Reading a nanobody interface on peptide deformylase

A cysteine marks this site on bacterial peptide deformylase, where it helps hold the metal that the enzyme uses to remove formyl groups from new proteins. The binder is a nanobody, and both chains are numbered sequentially, with no antibody numbering scheme.

Target: MKLKLVKGANQEILRTRCDEVLDFDSDLEKLVESMKKMMVKSRGVGIAAPQVDINARIFIFTKNVDREDVGNQIVEAINPVVLNVSTDTILGEEGCLSLPGVYGNVRRPLDCMVSYFNAKGEKITENLRGFDARVFLHELDHLNGVLFIDKLEDQIAM

Starting nanobody: QVQLQESGGGLVQPGGSLRLSCAASGRTLSKRFASWFRQAPGKEREFVAVAYGALGQTFYADSVQGRFTVSRDDAKNTVYLQMNSLKPEDTAVYYCAIPGRGRAGEPYYYWGQGTQVTVSS

Predicted structure:
Amino acid sequence: MKLKLVKGANQEILRTRCDEVLDFDSDLEKLVESMKKMMVKSRGVGIAAPQVDINARIFIFTKNVDREDVGNQIVEAINPVVLNVSTDTILGEEGCLSLPGVYGNVRRPLDCMVSYFNAKGEKITENLRGFDARVFLHELDHLNGVLFIDKLEDQIAM
Amino acid sequence: QVQLQESGGGLVQPGGSLRLSCAASGRTLSKRFASWFRQAPGKEREFVAVAYGALGQTFYADSVQGRFTVSRDDAKNTVYLQMNSLKPEDTAVYYCAIPGRGRAGEPYYYWGQGTQVTVSS
Repeated sequence: MKLKLVKGANQEILRTRCDEVLDFDSDLEKLVESMKKMMVKSRGVGIAAPQVDINARIFIFTKNVDREDVGNQIVEAINPVVLNVSTDTILGEEGCLSLPGVYGNVRRPLDCMVSYFNAKGEKITENLRGFDARVFLHELDHLNGVLFIDKLEDQIAM
Repeated sequence: QVQLQESGGGLVQPGGSLRLSCAASGRTLSKRFASWFRQAPGKEREFVAVAYGALGQTFYADSVQGRFTVSRDDAKNTVYLQMNSLKPEDTAVYYCAIPGRGRAGEPYYYWGQGTQVTVSS
């Protein structure tokens, strides 16, 4: 499956609330695999389906990027939801593969409890912390038509 | 302070093999993202292969699938790229890279200096 990265803050798909995935079949597995390859080849740590012109509640995220003591994991999240967030927040830098050269600081909850499905239809519930929480919430915003530039606190890049 | 050093490049004839090494210092590579990219003259840098995770998960670019194998030696803190059945279009500077602490979405990367691979008769 050939995917192409959508670029530009005004692209309609990037402002769309994406549809839930209903069928967990081999086409979904092929799509997920293609998205993982696109993320890696584009040097991202996350990628959402609207960024590849697909209207579906799917994103890929990489866990443990900033951890020294555990291995990195590339994980698909299908029909993701946030169950709870911490009251503590933290400011951190974000960028987006669909907005090349644009960067800024966004305030997000420090931790979040989330639930999602993998491509085989298995449900995962977990607590994400720090950078992992930030990546998850950044990608989830994409599924709701929200870009990080909507949430900038301290500067507008470029 | 993270540093990456590639080695093992050289001149080889079509159909030949080379093994590239990337030695890391300042960060343990075990189970972590370790990627290979390459850049041919006049072209943009492109993805080649990545190894990650405790189970040795890998991805390869379509152009090298079945010919290249990425592996690692945790005791030496080194990642390897075994390149077989080399073709002239594999001629490039090969870089290893790992994501840094950074930006969600599009992180910073640490890069090595690169090693030249030339496939020519």

Every structure and outcome here comes from computer prediction, and none is measured.

At the start, the nanobody's CDR3 loop lies beside the target's E93 to L97, the stretch containing that cysteine, C96. CDR1 meets the target loop from V65 to N72, while CDR2 and the framework cover the helix around V40. Each design mutates the running best, initially the starting nanobody, and is compared with it.

Q: What does R32Y/R103N do, changing an arginine in CDR1 and another in CDR3?

A: Predicted affinity decreases. Y32 keeps a hydrogen bond to the target's R67 backbone and touches N72, but loses arginine's bond to V65. N103 gives up the contacts with the target's E93, E94 and Y103. The nanobody also moves, bringing its R45 near the target's like-charged R43. Either mutation could be responsible.

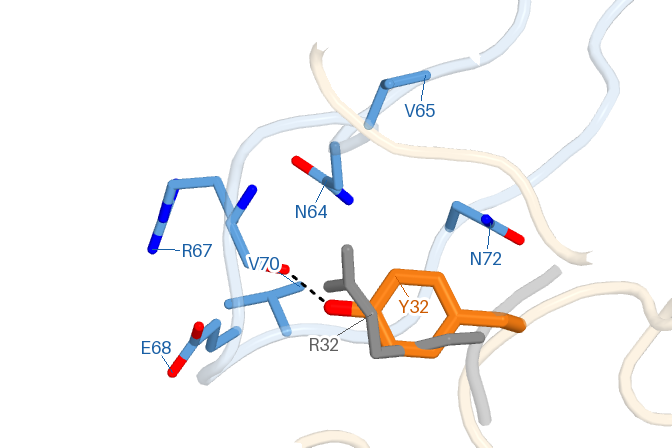
R32Y near the target's V65, R67 and N72, with the old side chain gray, the new one orange and target residues blue. Here and below, any dashes link polar atoms that lie close in one sampled model; the text follows the consensus of the predictions, so the two can differ.

Q: How does L55D in CDR2 fare?

A: It ranks lower. Neither leucine nor aspartate makes lasting contact here, so local contacts do not explain the result. Elsewhere, the binder's F59 leaves the target's K36 and V40, and its G105 loses a backbone bond to V45.

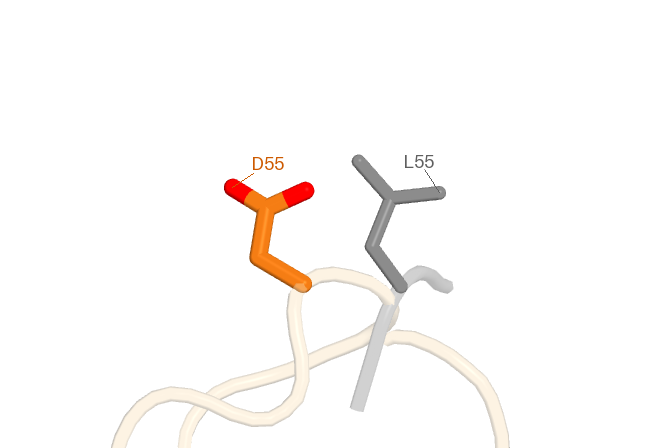
L55D, with no target residue near enough to draw.

Q: What about A54G/G105L, in CDR2 and CDR3?

A: The pair is expected to help. G54 forms a backbone hydrogen bond with the target's N72, which alanine did not. L105 keeps glycine's backbone bond to the target's V45 and extends a side chain against G46, V135, H138 and E139, apparently filling unused space. Both changes could contribute, and this becomes the running best.

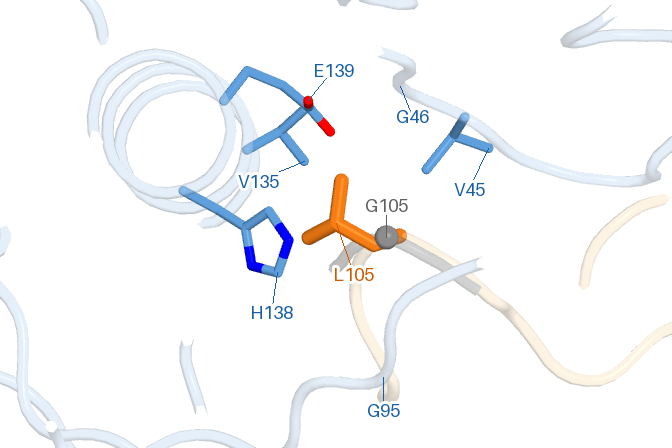
G105L among the target's V45, G46, V135, H138 and E139.

Q: What follows from R101I/Y109H, both in CDR3?

A: Predicted affinity decreases sharply. R101 has a salt bridge with the target's E68, and Y109 lies against the target's R43 and bonds to its backbone. Isoleucine cannot pair charges, and histidine has less reach than tyrosine. The mutant cannot be placed reliably, so these explanations remain inferences.

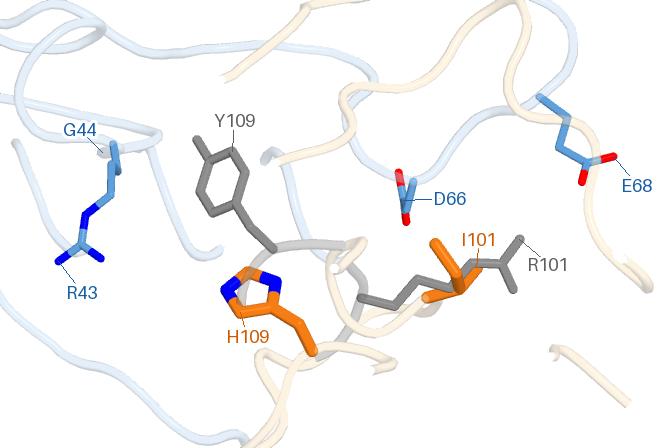
R101I/Y109H near the target's R43 and E68.

Q: How does P107Y in CDR3 compare?

A: It comes out far behind in the prediction. Proline touches only the target's V45, whereas tyrosine also reaches R43, G44 and V65 and forms a backbone bond with R43. However, the binder's F33 loses its hold on T62 and its bond to N72, and its F37 leaves R43. The larger ring may displace its neighbours, or the loop may need proline's rigidity.

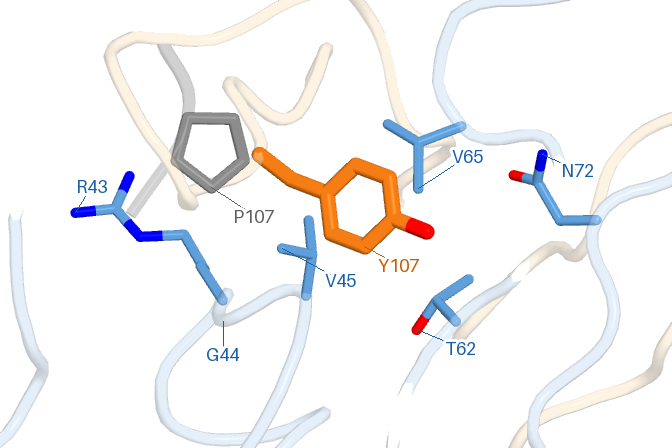
P107Y beside the target's R43, G44, V45 and V65.

Q: What happens with P99Y/L105H in CDR3?

A: This design ranks much lower, and no dependable binding geometry emerges. In the running best, P99 rests against the target's V65 and L105 fills the pocket by V135 and H138. Either replacement ring might fit poorly, but their effects cannot be separated.

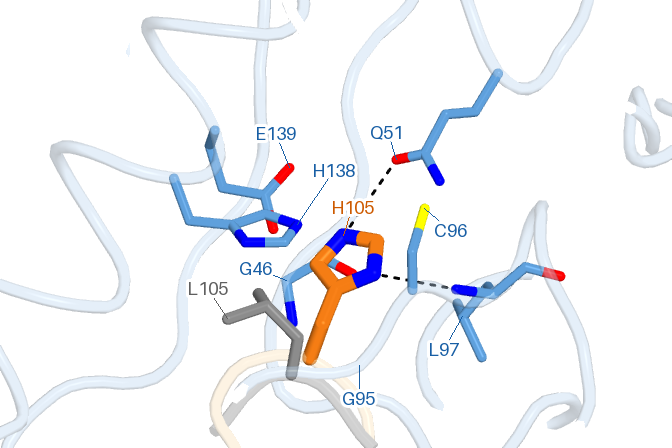
L105H near the target's G46, C96, H138 and E139.

Q: And R101G/E106R, also in CDR3?

A: The combination is expected to hurt considerably. G101 loses the salt bridge to the target's E68 and only grazes V65. R106 extends glutamate's contact with the target's G95 to C96 and L97. The lost charge pair or a more flexible loop may outweigh that gain, though neither mutation is isolated.

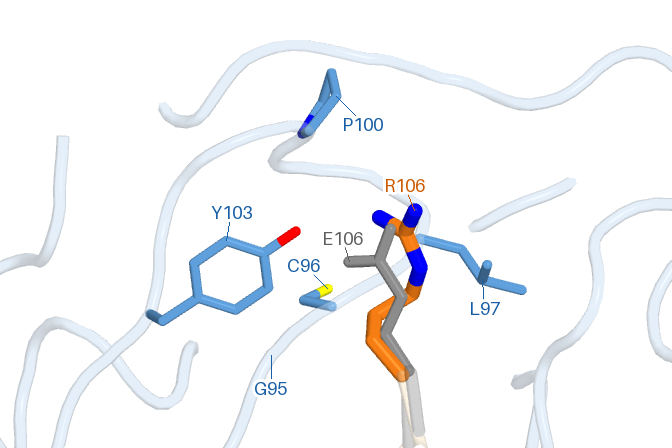
E106R along the target's G95, C96 and L97.

Q: What does A104S do in CDR3?

A: Predicted affinity decreases steeply, leaving the binder's position uncertain. A104 makes backbone bonds with the target's E93 and G95 and sets its methyl group against F131 and R134. Serine adds only a hydroxyl, but burying one without a bonding partner is costly, which may be the problem here.

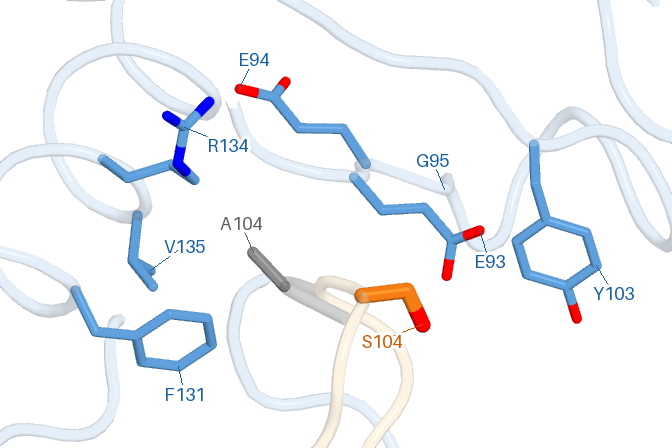
A104S near the target's E93, G95, F131 and R134.

Q: Where does K31G/L105G, in CDR1 and CDR3, rank?

A: It ranks far lower. Both glycines keep their backbone bonds, G31 to the target's N72 and G105 to its V45. What disappears is lysine's contact with D69 and V70 and leucine's with G46, V135, H138 and E139. Backbone bonds alone seem insufficient at one or both positions.

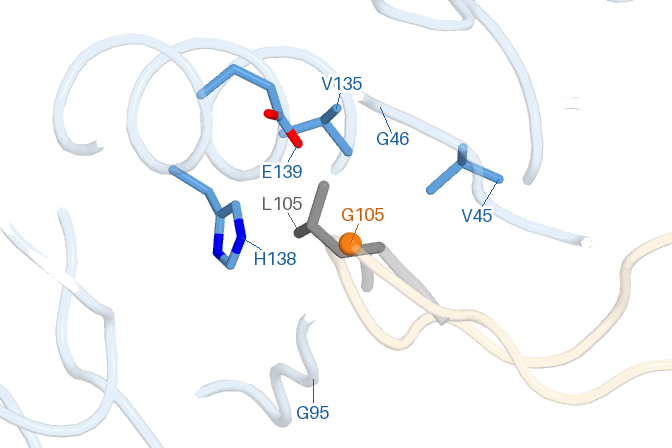
L105G beside the target's V45, V135, H138 and E139.

Q: What is the effect of Y52F/A104G, in CDR2 and CDR3?

A: The design comes out well behind in the prediction, with no trustworthy placement. Y52 lies against the target's V40, N72 and I74, and phenylalanine retains its ring. Glycine removes the methyl that meets the target's F131 and R134. Given the serine result, position 104 is the likelier cause.

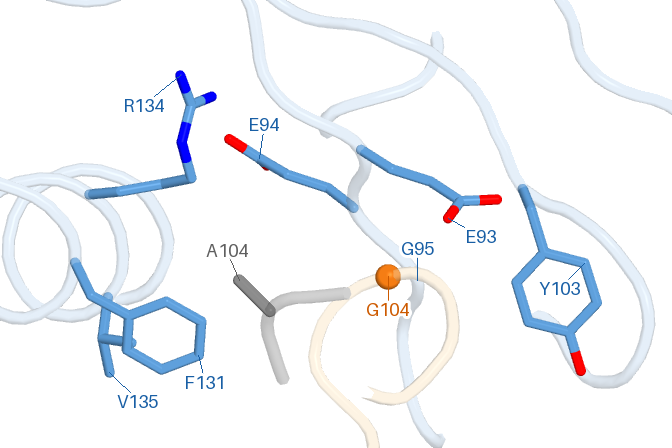
A104G, laid onto the earlier design's pose, near the target's E93, G95, F131 and R134.

Q: How does G54L in CDR2 fare?

A: It is expected to hurt. Glycine's backbone bond to the target's N72 goes, and leucine finds no lasting contact in exchange. Alanine also lacks this bond, suggesting that the loop approaches N72 best with no side chain here.

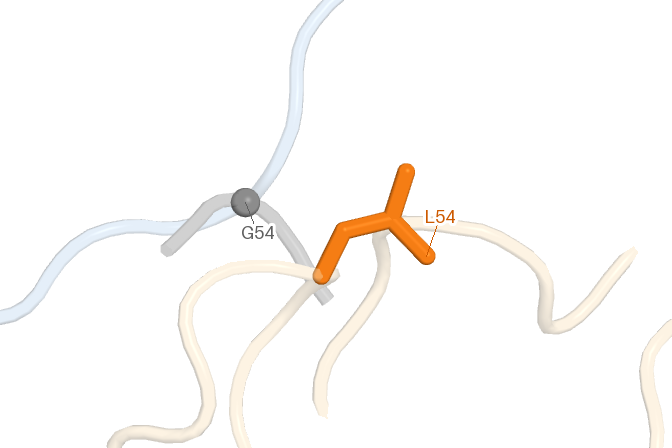
G54L, with the old binder laid onto the new pose and no target residue close enough to show.

Q: What about F33L/L105R, in CDR1 and CDR3?

A: Predicted affinity decreases greatly. L33 keeps its bond and contact with the target's N72 but trades V45 and T62 for I74. R105 abandons the pocket for the target's Y103, the nanobody repositions, and its R103 loses E93, E94 and Y103. The pocket probably cannot accommodate so long a charged side chain.

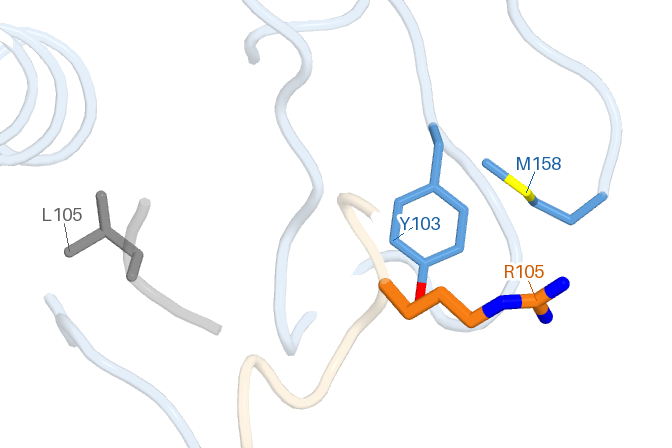
L105R, with the old binder laid onto the new pose, near the target's Y103 and M158.

Q: What does Y52F/E106R do, in CDR2 and CDR3?

A: It ranks higher and becomes the running best. F52 keeps tyrosine's contacts with the target's V40, N72 and I74, so the hydroxyl looks dispensable. R106 again spans the target's G95, C96 and L97, a plausible but unisolated source of the gain. Both mutations appear earlier in poor designs, which now points toward their partners, A104G and R101G.

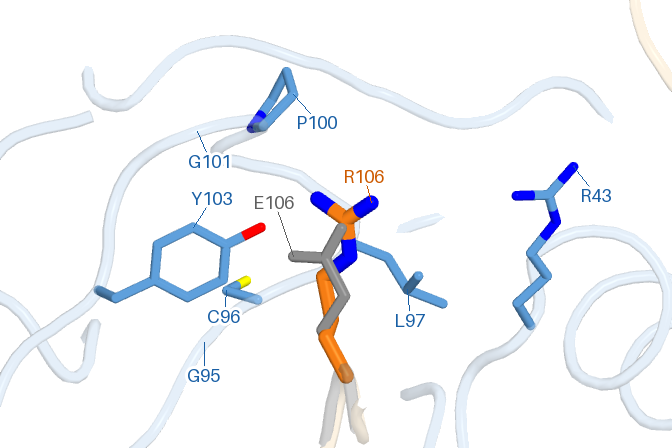
E106R beside the target's G95, C96, L97 and P100.

Q: How does F33L/L55D, in CDR1 and CDR2, compare?

A: Predicted affinity increases, and both mutations carry forward. L33 sheds phenylalanine's side-chain contacts with the target's V45, T62 and N72 but keeps the backbone bond to N72. By now L55 touches the target's Q73, and D55 retains that contact while adding a hydrogen bond to the I74 backbone. The binder's F52 also reaches Q73. L55D ranks lower in the starting nanobody, so its effect may depend on the surrounding residues.

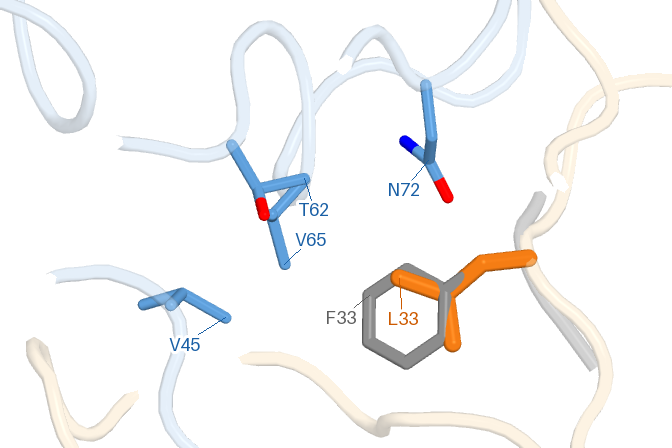
F33L near the target's V45, T62, V65 and N72.

Q: What happens with L105T in CDR3?

A: It comes out ahead in the prediction and becomes the running best. Threonine keeps leucine's backbone bond to the target's V45 and its contacts with G46, V135 and H138. It adds contact with V45, a backbone bond to G95 and a hydrogen bond to E139. A compact side chain with a hydroxyl seems well matched to a pocket that is partly nonpolar and partly acidic.

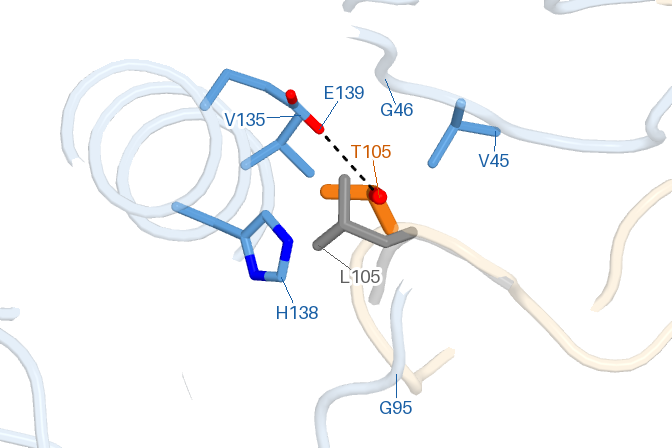
L105T among the target's V45, G95, V135, H138 and E139.

Q: And K31R/L33E, both in CDR1?

A: This pair is expected to hurt substantially. Both positions keep their backbone bonds to the target's N72, but R31 loses lysine's contacts with D69, V70 and G71, and the binder's E33 loses leucine's contact with N72. The binder's R32 also lets go of V70. A negative charge may be unwelcome beside this acidic loop, although the arginine could share responsibility.

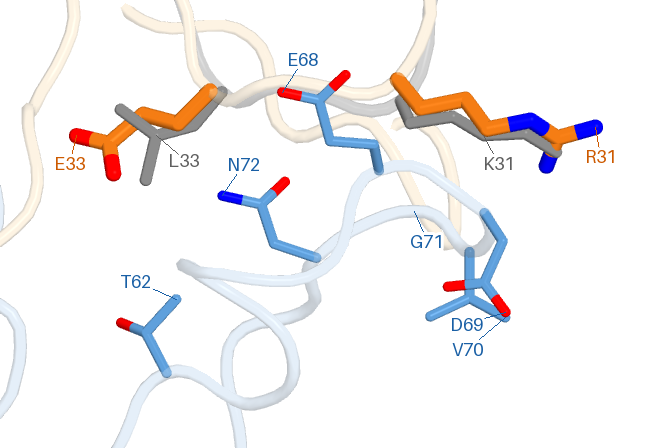
K31R/L33E near the target's E68, D69, V70, G71 and N72.

Q: What follows from P99S/R103A in CDR3?

A: The design ranks much lower, and the prediction settles on no clear arrangement. Serine replaces a rigid proline that touches the target's V65, and alanine lacks arginine's reach toward the target's E93, E94 and Y103. Loop shape and lost contact are both plausible causes.

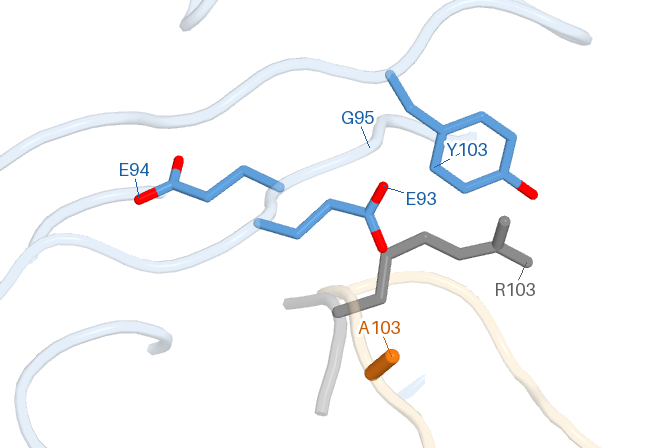
R103A near the target's E93, E94 and Y103.

Q: How does K31S/F52S, in CDR1 and CDR2, fare?

A: Predicted affinity is about unchanged, and the running best stays. S31 keeps the backbone bond to the target's N72 but loses D69, V70 and G71. S52 gives up most of the ring's contacts, keeps I74 and hydrogen-bonds to the N72 backbone. The binder's Q57 gains a bond to the target's K36. New polar contacts may offset the lost surface.

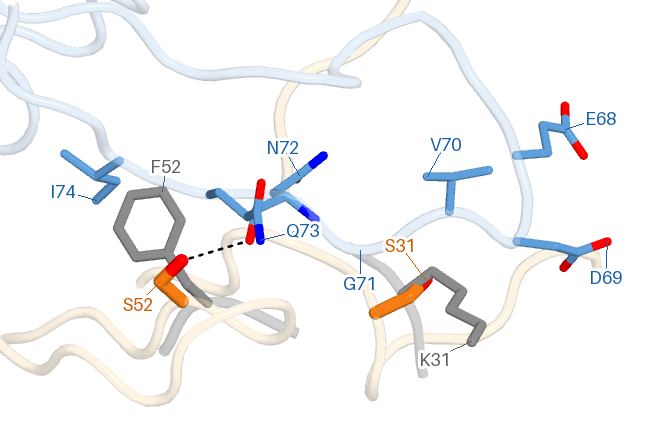
K31S/F52S near the target's D69, V70, N72 and I74.

The overall best is the design completed by L105T. It carries F33L/Y52F/A54G/L55D/G105T/E106R relative to the start, ranks far higher and has a confidently predicted interface.

Final nanobody: QVQLQESGGGLVQPGGSLRLSCAASGRTLSKRLASWFRQAPGKEREFVAVAFGGDGQTFYADSVQGRFTVSRDDAKNTVYLQMNSLKPEDTAVYYCAIPGRGRATRPYYYWGQGTQVTVSS

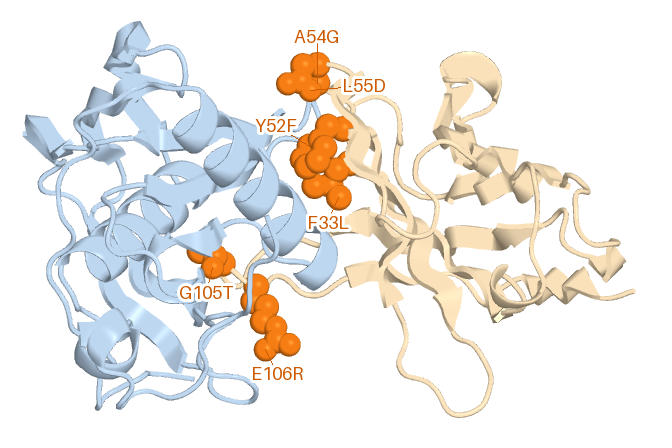
The whole final complex, with the target pale blue, the binder pale orange and side chains that differ from the start as orange spheres.

What does this target want from a binder? The predictions favor a close fit at the CDR3 tip: alanine at 104 against the target's F131, R134 and V135, and threonine at 105 bonding to V45, G95 and E139. Leucine also serves at 105, while designs with histidine, arginine or a return to glycine rank far lower. Around the tip, they favor arginine at 106 along the target's G95 to L97 and proline at 107. Keeping the binder's P99, R101 and R103 looks prudent, though each is changed only in pairs.

At the target's N64 to I74 stretch, the predictions favor backbone bonds to N72 from binder positions 31, 33 and 54, with glycine at 54 and arginine at 32 to bond with the loop's backbone. Leucine at 33 and aspartate at 55 succeed as a pair, and positions 31 and 52 tolerate serine together. The binder's F47, V50 and F59 supply nonpolar cover for the target's V40, and its F37, Y109 and W111 surround R43 with aromatic rings, though most of these go untested.

The predictions argue against a hydroxyl at 104 and against bulky replacements at 54 and 107, even when the new side chain touches more of the target.